Scientist: The target is a bacterial malectin domain-containing protein, and the chain here may be just one of its domains. The binder is a 67-residue minibinder.
Target sequence: MPNYLASVAASTAVVGADLFDGQVWARSPMNRALDGVACKGSAAAGDTQIEVYIDEVRVGDFYNNNTGFPNVDDLLPLERLGIPAGAQLRAIVRDAAATNPINVMVALEDV
Starting binder sequence: SPEFKGLGKKARKEMLRVLPKVPKKDRKLFKKALNADPKKTKVFLSENLGFVLVKTNGRTYRFELEN

Predicted complex (target, then binder):
């Protein structure tokens, strides 16, 4: 199961940015599933908020639980949330603290 | 958070906002999740798709949201 990491430096200026912008895996000609998400960010759990979009549809939000880098055990399983072929996956920083980088991992599976 | 035992402030706020949409039979467990250890608890909230996922201590709980 491939896992992909996207990171942004600590800054409140990143609010509104798409963490997945420019990532070759953000869009695929294959049908895919979003199998899991994880976020590490601020030291206070829940202070970093990430919005997930598939094209124009907001499919959900998730939050950090600690600082550092996510590993596979950090993934919250999403029961194979479908991503149509050609659709853009985006991860918008909706809220962030300035003190720690934001590190997001997603598990993506070709269907 | 050091001030509260439970989910971090922002995640807690959003779960409380959607609590009225949680079926009555599930609200007790949902409220218990609000007080789970914030460093061991992960939340995915989808109002558009109508569910909340909470992972705590290796277990994942799914709550369906009513319109």
């Amino acid at each position: 199961m491939p896992n992909y990491l996207a990171s942004v430096a600590a800054s409140t200026a990143v609010v509104g940015a798409d963490l997945f912008d420019g990532q070759v895996w953000a869009r695929s000609p294959m049908n895919r599933a979003l199998d899991g998400v994880a976020c590490k960010g601020s030291a206070a759990a829940g202070d970093t908020q990430i919005e997930v979009y598939i094209d124009e549809v907001r499919v959900g939000d998730f939050y950090n639980n600690n600082t550092g880098f996510p590993n596979v055990d950090d993934l919250l399983p999403l029961e194979r949330l479908g991503i149509p072929a050609g659709a853009q996956l985006r991860a918008i920083v909706r809220d962030a603290a300035a003190t720690n980088p934001i590190n997001v991992m997603v598990a993506l599976e070709d269907v | 958070s050091p001030e509260f035992k439970g989910l971090g402030k922002k995640a807690r706020k959003e779960m409380l906002r959607v609590l009225p949409k949680v079926p009555k039979k599930d609200r007790k467990l949902f409220k218990k999740a609000l007080n789970a250890d914030p460093k061991k608890t992960k939340v995915f909230l989808s109002e558009n798709l109508g569910f909340v996922l909470v992972k705590t201590n290796g277990r994942t709980y799914r709550f369906e949201l009513e319109n």
Where on the target does the binder sit?

Colleague: On a face built from target strands around V37–C39 and R58–Y63, edged by loops at A43–D47, N64–N66 and L75–E79. F62, Y63, L75 and L76 make it greasy; D73, D74 and D95 add negative charge. The binder's first strand, residues 42 to 46, runs through the middle, with its first helix near Y63 and D95. Everything here, poses and binding outcomes alike, is calculated; none of it has been measured.

Scientist: Binder K42 opens that strand, beside target N65, D74 and L76. What does K42M do?

Colleague: K42M outperforms the starting design in silico and becomes the running best. The methionine keeps the lysine's three neighbours and adds target F62. An uncharged, greasy side chain probably suits F62 and L76 better than a charged one. Elsewhere, binder G8 gains a backbone hydrogen bond with A45, while K39 loses one to N65.

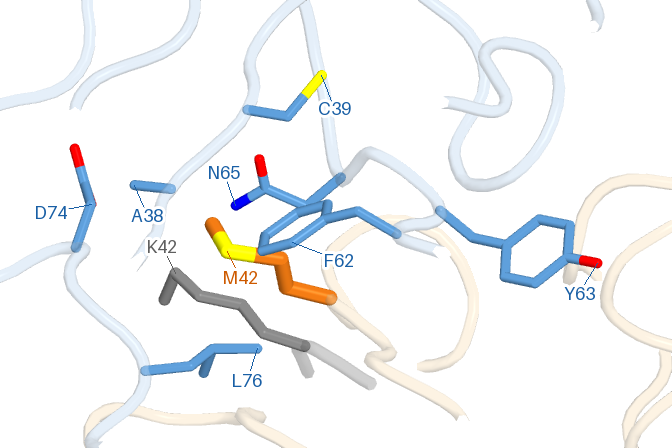
K42M, with the old side chain in gray, the new one in orange and target residues, including F62, N65, D74 and L76, in blue. Here and below, any dashes link polar atoms that lie close in one sampled model; some don't hold up in repeat predictions, and the text doesn't count them.

Scientist: Next along the strand is binder V43, which lies against target Y63 and shares backbone hydrogen bonding with it. What about V43I?

Colleague: This substitution is expected to help, so V43I joins K42M in the running best. Isoleucine keeps both the backbone pairing and the contact with Y63. The listed contacts at this position don't change, but a slightly larger greasy side chain may cover the tyrosine ring better.

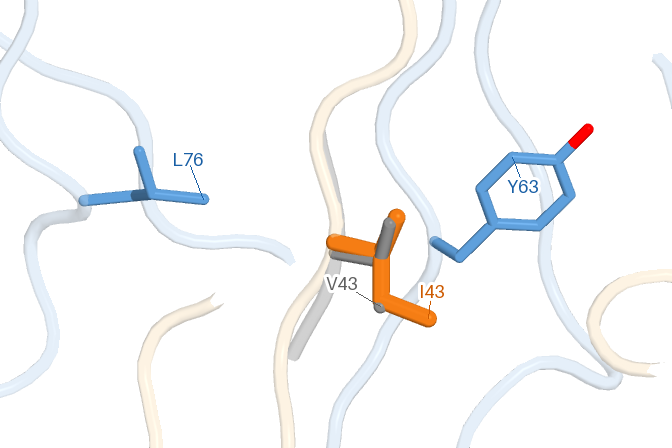
V43I beside target residues Y63 and L76.

Scientist: Binder F44 sits among target V59, G60, F62, L76 and L78. How does F44H fare?

Colleague: F44H underperforms the running best in silico, and phenylalanine stays. Histidine gives up L78 but keeps the other four neighbours, and its side chain gains a hydrogen bond to the backbone of D61. In this background, the new polar bond perhaps doesn't repay the lost greasy contact.

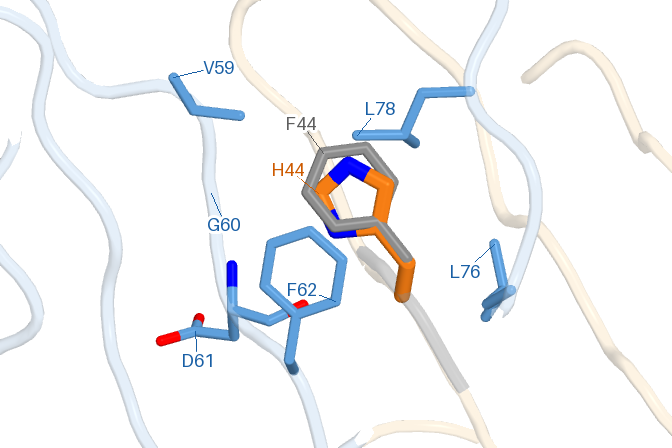
F44H among target residues V59, G60, D61, F62, L76 and L78.

Scientist: Suppose F44H comes with two more substitutions, L7F in the loop before the first helix and L45Y on the strand: L7F/F44H/L45Y.

Colleague: The triple is predicted to be worse than the running best, so none of it is kept. F7 rests against target A45, which L7 only grazes. H44 makes the same trade as before, and Y45 keeps the backbone pairing with D61. Binder E47 even gains a salt bridge with target R58, while K9 loses a backbone hydrogen bond to D47. With three changes at once, the blame can't be divided, though F44H is also unfavorable alone.

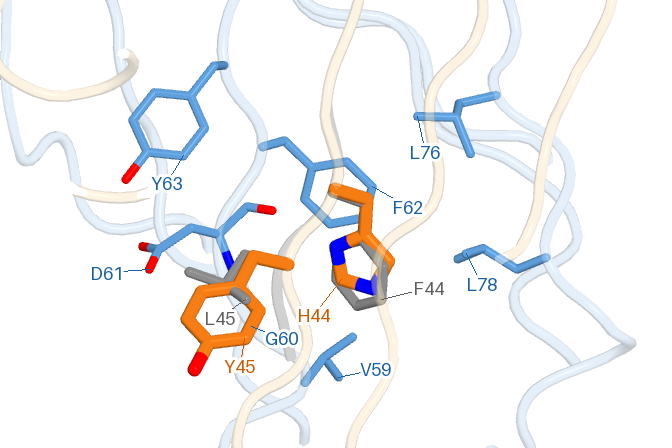
F44H and L45Y near target residues V59, G60, D61, F62, Y63, L76 and L78.

Scientist: Then take L45Y alone. Binder L45 pairs with target D61 through its backbone.

Colleague: L45Y by itself is expected to hurt, and the running best stands. The pairing with D61 survives, so the differences lie elsewhere: binder K10 loses its contacts with target Q49, and F44 loses V59, while L53 gains L78. The larger, more polar side chain may disturb its neighbours, but the contacts don't settle it.

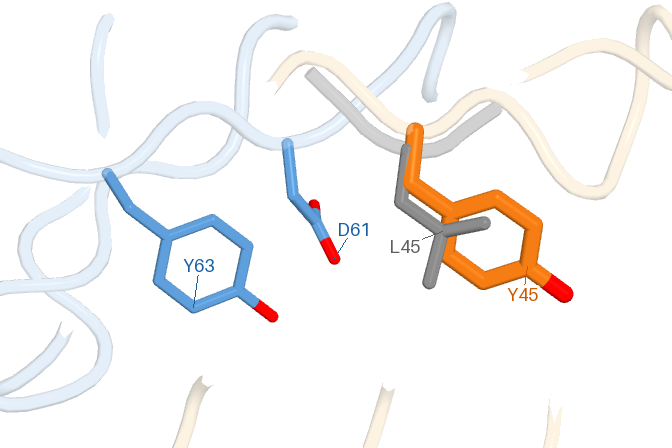
L45Y beside target residues D61 and Y63.

Scientist: And L7F alone, at the loop position near target A45?

Colleague: L7F comes out level with the running best, so it isn't carried forward. The aromatic ring makes fuller contact with A45 than leucine does, but K9's backbone hydrogen bond to D47 disappears. Those two changes may roughly cancel.

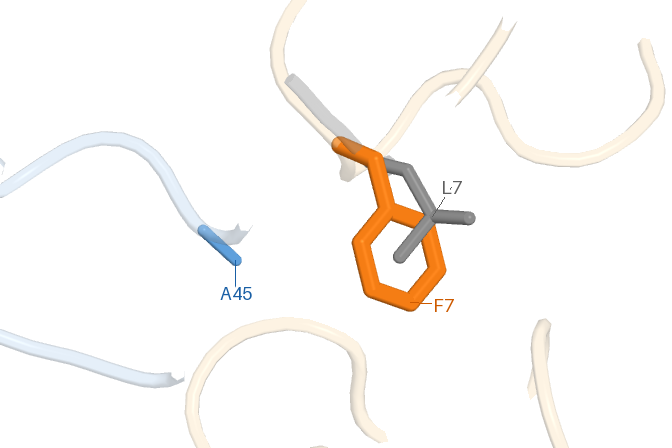
L7F beside target residue A45.

Scientist: Binder K55, on the second strand, reaches the L75 and L76 stretch, and its side chain hydrogen-bonds to the backbones of D73 and L75. What happens with K55Y?

Colleague: K55Y underperforms in silico, and lysine stays. Tyrosine still touches L76 but loses both hydrogen bonds and the contact with L75. Losing a positive, bond-forming side chain beside D73 and D74 is a plausible part of the cost. F44 also shifts, losing V59 and L76 and gaining V37 and V52.

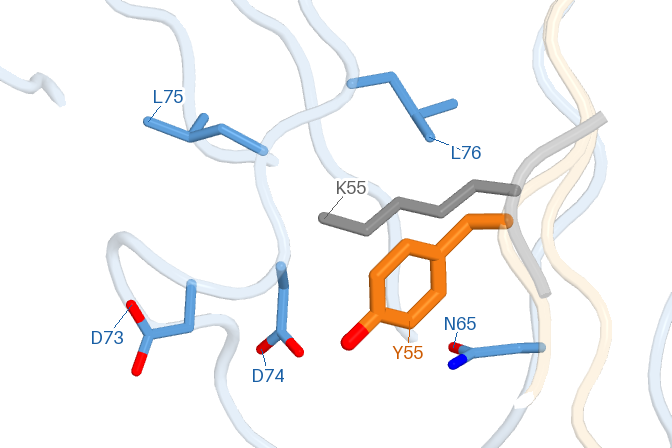
K55Y near target residues N65, D73, D74, L75 and L76.

Scientist: Binder G8 pairs with target A45 through its backbone. Does G8F change much?

Colleague: G8F is predicted to be far worse, and glycine stays. Yet the pairing with A45 survives, and F8 adds side-chain contact with the same residue. K9's bond to D47 goes, while K39 gains one to the backbone of A43. The contacts don't account for so large a drop; a bulky side chain may simply fit poorly where glycine has none.

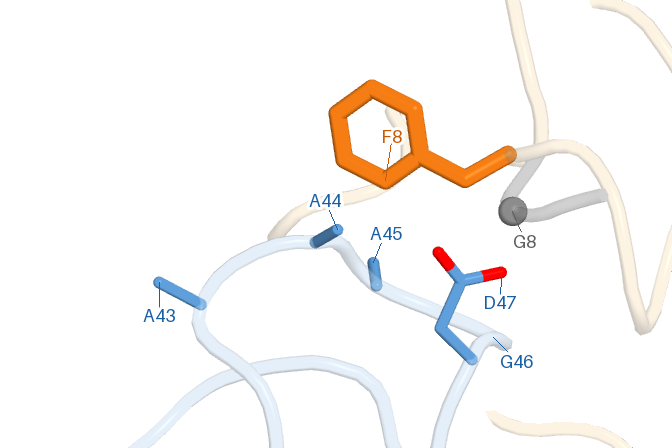
G8F near target residues A43, A44, A45, G46 and D47.

Scientist: Here is a triple: K40A/M42W/N48Q. Binder K40 only brushes target N65, M42 sits in the greasy patch, and N48's side chain hydrogen-bonds to the backbone of R58.

Colleague: Together they underperform the running best, so all three are dropped. W42 reaches further than methionine, adding target C39, K40 and D74. A40 still just brushes N65. Q48 loses the hydrogen bond to R58 and only skims that strand. That loss could matter, but the combination can't show which substitution is responsible.

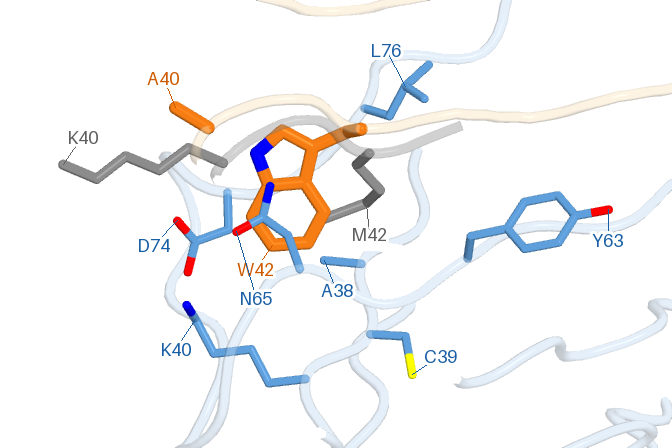
K40A and M42W near target residues A38, C39, K40, Y63, N65, D74 and L76.

Scientist: Back to binder K55, this time with a greasy replacement: K55L.

Colleague: K55L is predicted to be about even with the running best, and lysine is retained. Leucine loses both hydrogen bonds and touches only D74. Meanwhile, K10 and E14 on the helix now meet Y63, and P38 gains a backbone bond to N65, which may offset the loss. So losing lysine's bonds isn't always costly on its own.

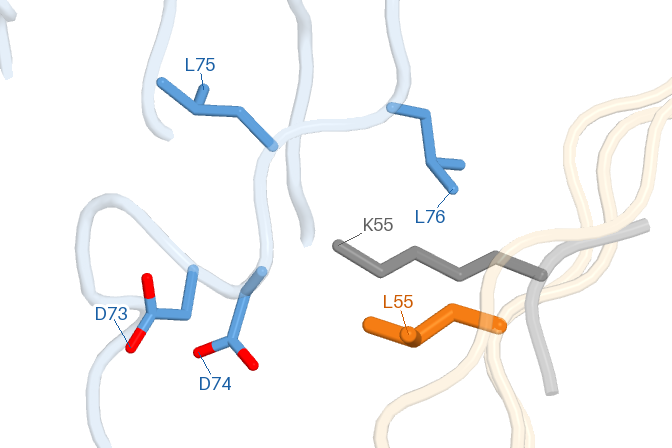
K55L near target residues D73, D74, L75 and L76.

Scientist: What about L7F/K40E/F44H, with an acid now at binder position 40, near target N65 and N66?

Colleague: This triple outperforms the running best in silico, and all three substitutions are carried forward. F7 settles against A45, E40 hydrogen-bonds to N66, and H44 swaps L78 for a bond to the backbone of D61. K10 and A11 also gain backbone bonds to D47. L7F alone is neutral and F44H alone is unfavorable, so the benefit needs K40E, the combination, or both. K40E hasn't been isolated.

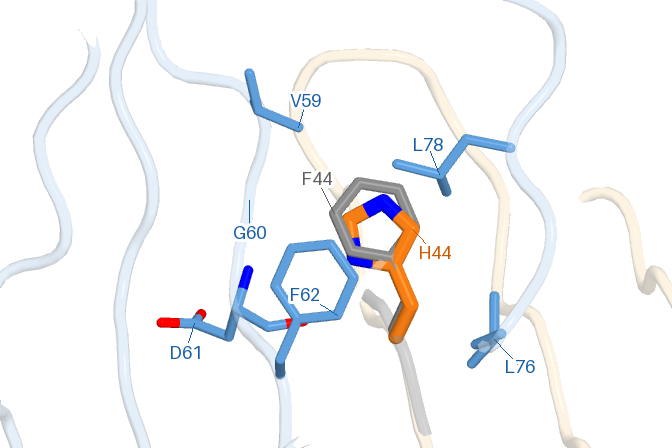
F44H among target residues V59, G60, D61, F62, L76 and L78.

Scientist: On the new running best, binder E14 lies against target Y63 from the first helix. How about E14D, the same charge on a shorter side chain?

Colleague: E14D is expected to hurt, so glutamate stays. Aspartate still touches Y63 and even hydrogen-bonds to it. However, K9 and K10 lose backbone bonds to D47, and K10 loses its packing against D95. The shorter acid may draw the helix into a less favorable position, though that is a guess.

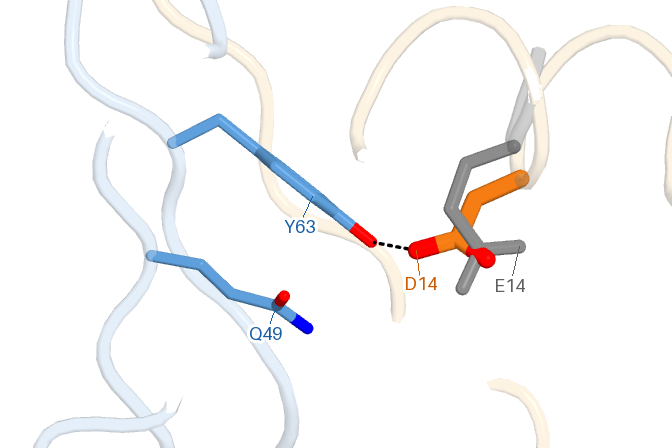
E14D near target residues Q49 and Y63.

Scientist: Binder I43 covers target Y63. What does a small polar residue do there, as in I43S?

Colleague: I43S is predicted to be far worse, and isoleucine stays. The model no longer places the binder with any confidence, so there are no new contacts to interpret. Serine is small and polar, and probably can't replace the greasy contact with Y63.

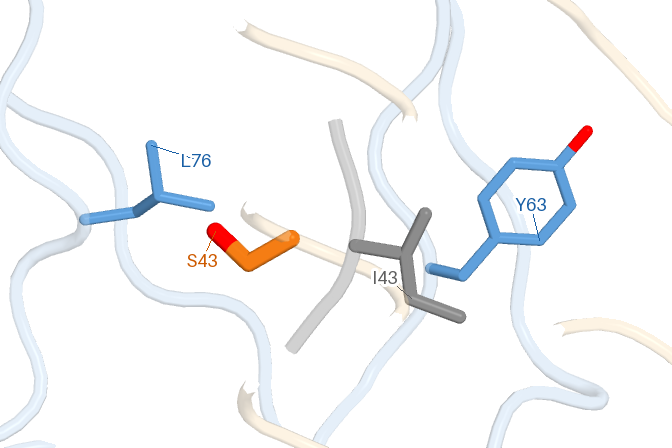
I43S laid onto the earlier design's pose, with target residues Y63 and L76.

Scientist: Binder K10 forms a salt bridge with target D95 and also touches D47. And K10L?

Colleague: K10L underperforms the running best, so lysine is kept. Leucine retains the backbone bond to D47 and touches Q49, Y63 and D95, but it can't form the salt bridge. Losing a positive charge between two acids is the likeliest reason. Binder K39 also loses its backbone pairing with N66.

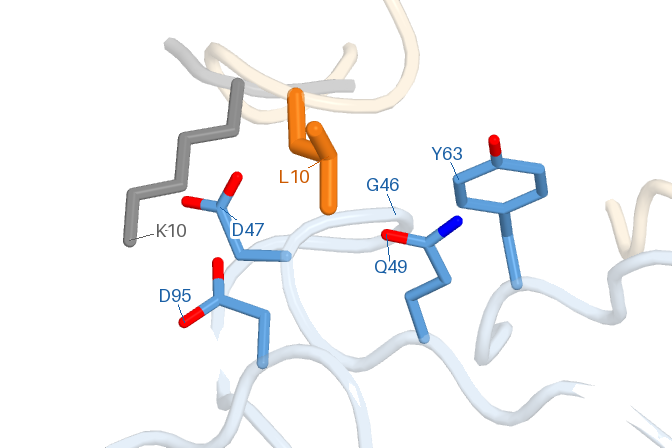
K10L near target residues G46, D47, Q49, Y63 and D95.

Scientist: Does K55L behave the same way now that the background contains F7, E40 and H44?

Colleague: No: here K55L is far worse in silico, and K55 stays. The predicted binding pose becomes unreliable, so there are no contacts to compare. The lysine's bonds to the D73 and L75 backbones may matter more in this background, but the contacts can't explain why.

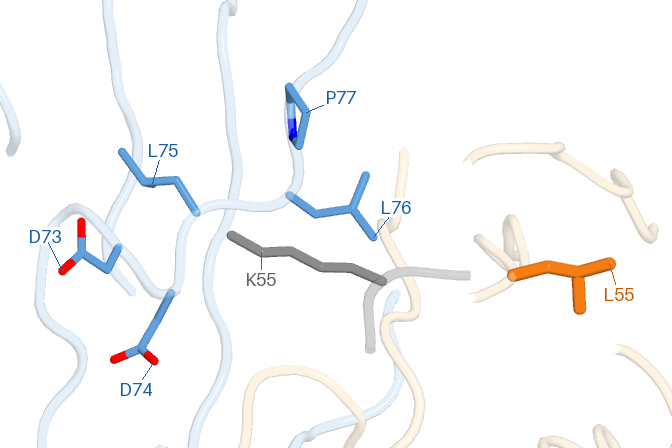
K55L laid onto the earlier design's pose, with target residues D73, D74, L75, L76 and P77.

Scientist: Another triple: F7W/H44F/T60R. It enlarges the ring near A45, restores phenylalanine at 44, and puts a positive charge near target E79.

Colleague: The set is predicted to be worse, and none of it is kept. W7 touches both A45 and G46, and R60 adds a salt bridge with E79 while still touching P77. F44 regains L78 but loses V59, L76 and the bond to D61. E40's bond to N66 also vanishes. The new salt bridge evidently doesn't rescue the set, but no single substitution can be blamed.

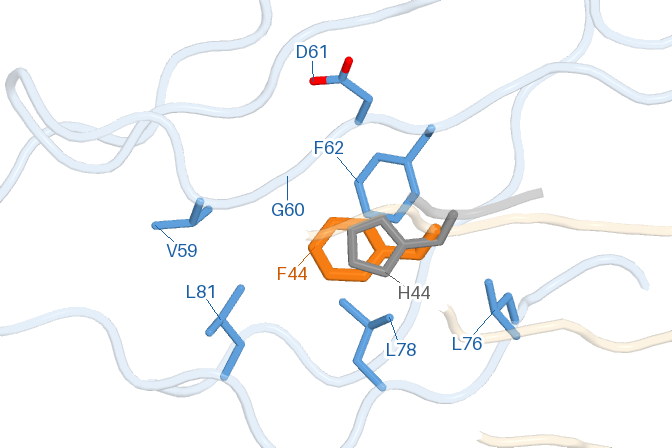
H44F among target residues V59, G60, D61, F62, L76, L78 and L81.

Scientist: What if only position 7 reverts, with F7L?

Colleague: F7L is expected to hurt, so phenylalanine stays. Leucine merely skims A45, A11 loses its backbone bond to D47, and E14 moves off Y63. The larger aromatic side chain probably holds this edge better, although leucine and phenylalanine came out even in the earlier background.

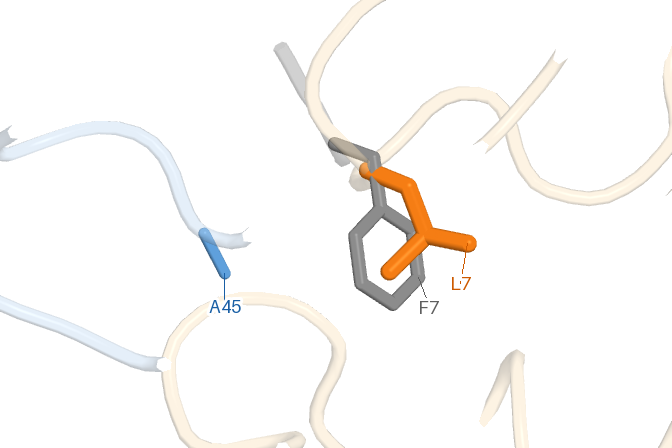
F7L beside target residue A45.

Scientist: Methionine is long and greasy too. How does F7M compare?

Colleague: F7M falls far below the running best in silico, so F7 remains. Like leucine, methionine only grazes A45. K10 also loses its salt bridge with D95 and its backbone bond to D47, while A11 loses its own bond to D47. New contacts with Q49 and Y63 don't make up for this in the prediction. A flexible, non-aromatic chain seems a poor substitute for the ring.

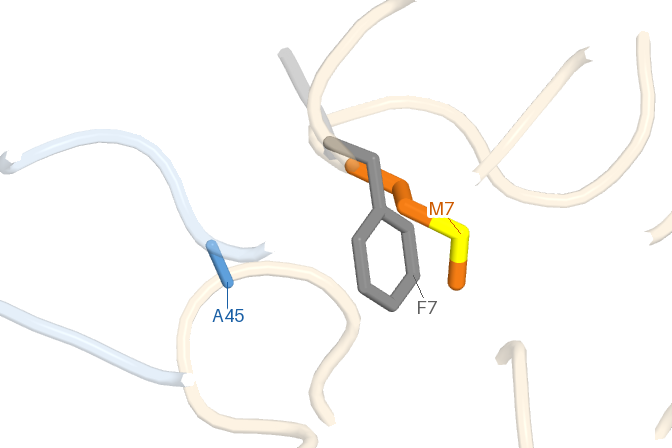
F7M beside target residue A45.

Scientist: And I43Q, a longer polar side chain facing target Y63?

Colleague: I43Q is also predicted to be far worse, and I43 stays. Once again the model finds no dependable placement. Glutamine is larger than serine but still polar, so polarity facing Y63 is the likelier problem.

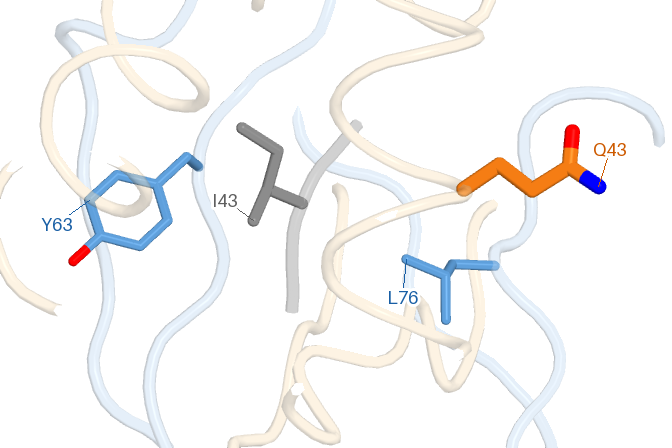
I43Q laid onto the earlier design's pose, with target residues Y63 and L76.

Scientist: Which design is best overall, then?

Colleague: The one carrying L7F/K40E/K42M/V43I/F44H, predicted to be far better than the start.
Final binder sequence: SPEFKGFGKKARKEMLRVLPKVPKKDRKLFKKALNADPKETMIHLSENLGFVLVKTNGRTYRFELEN

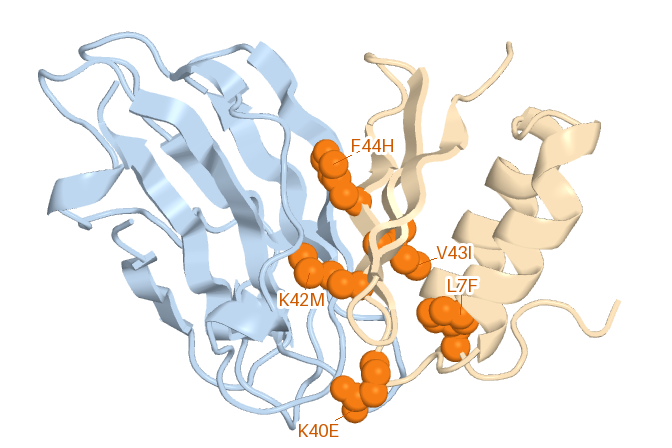
The whole final complex, with the target in pale blue, the binder in pale orange and the side chains that differ from the start as orange spheres.

Scientist: So what does this target want from a binder?

Colleague: The predictions favor a greasy strand centre flanked by well-placed charges. Position 43 needs a greasy side chain against Y63: isoleucine beats valine, and both polar replacements cost the pose. At 42, methionine is favored over lysine beside F62 and L76; tryptophan was tried only in a losing combination.

Lysine is the safest choice at 10, where it meets D95, and at 55, where it bonds to the D73 and L75 backbones. Leucine at 55 ranges from neutral to far worse depending on background. Keep glutamate at 14, against Y63, and leucine at 45.

Near A45, the predictions favor glycine at 8 and, in the final background, phenylalanine at 7. Histidine at 44 is conditional: unfavorable alone, but part of the winning set with F7 and E40. Glutamate at 40 looks promising near N66, but its own contribution is unknown.

Above all, avoid polar side chains facing Y63, bulk at position 8, and giving up the lysine that pairs with D95. And don't judge a substitution by its contact count: several gain contacts and are still predicted to bind less well.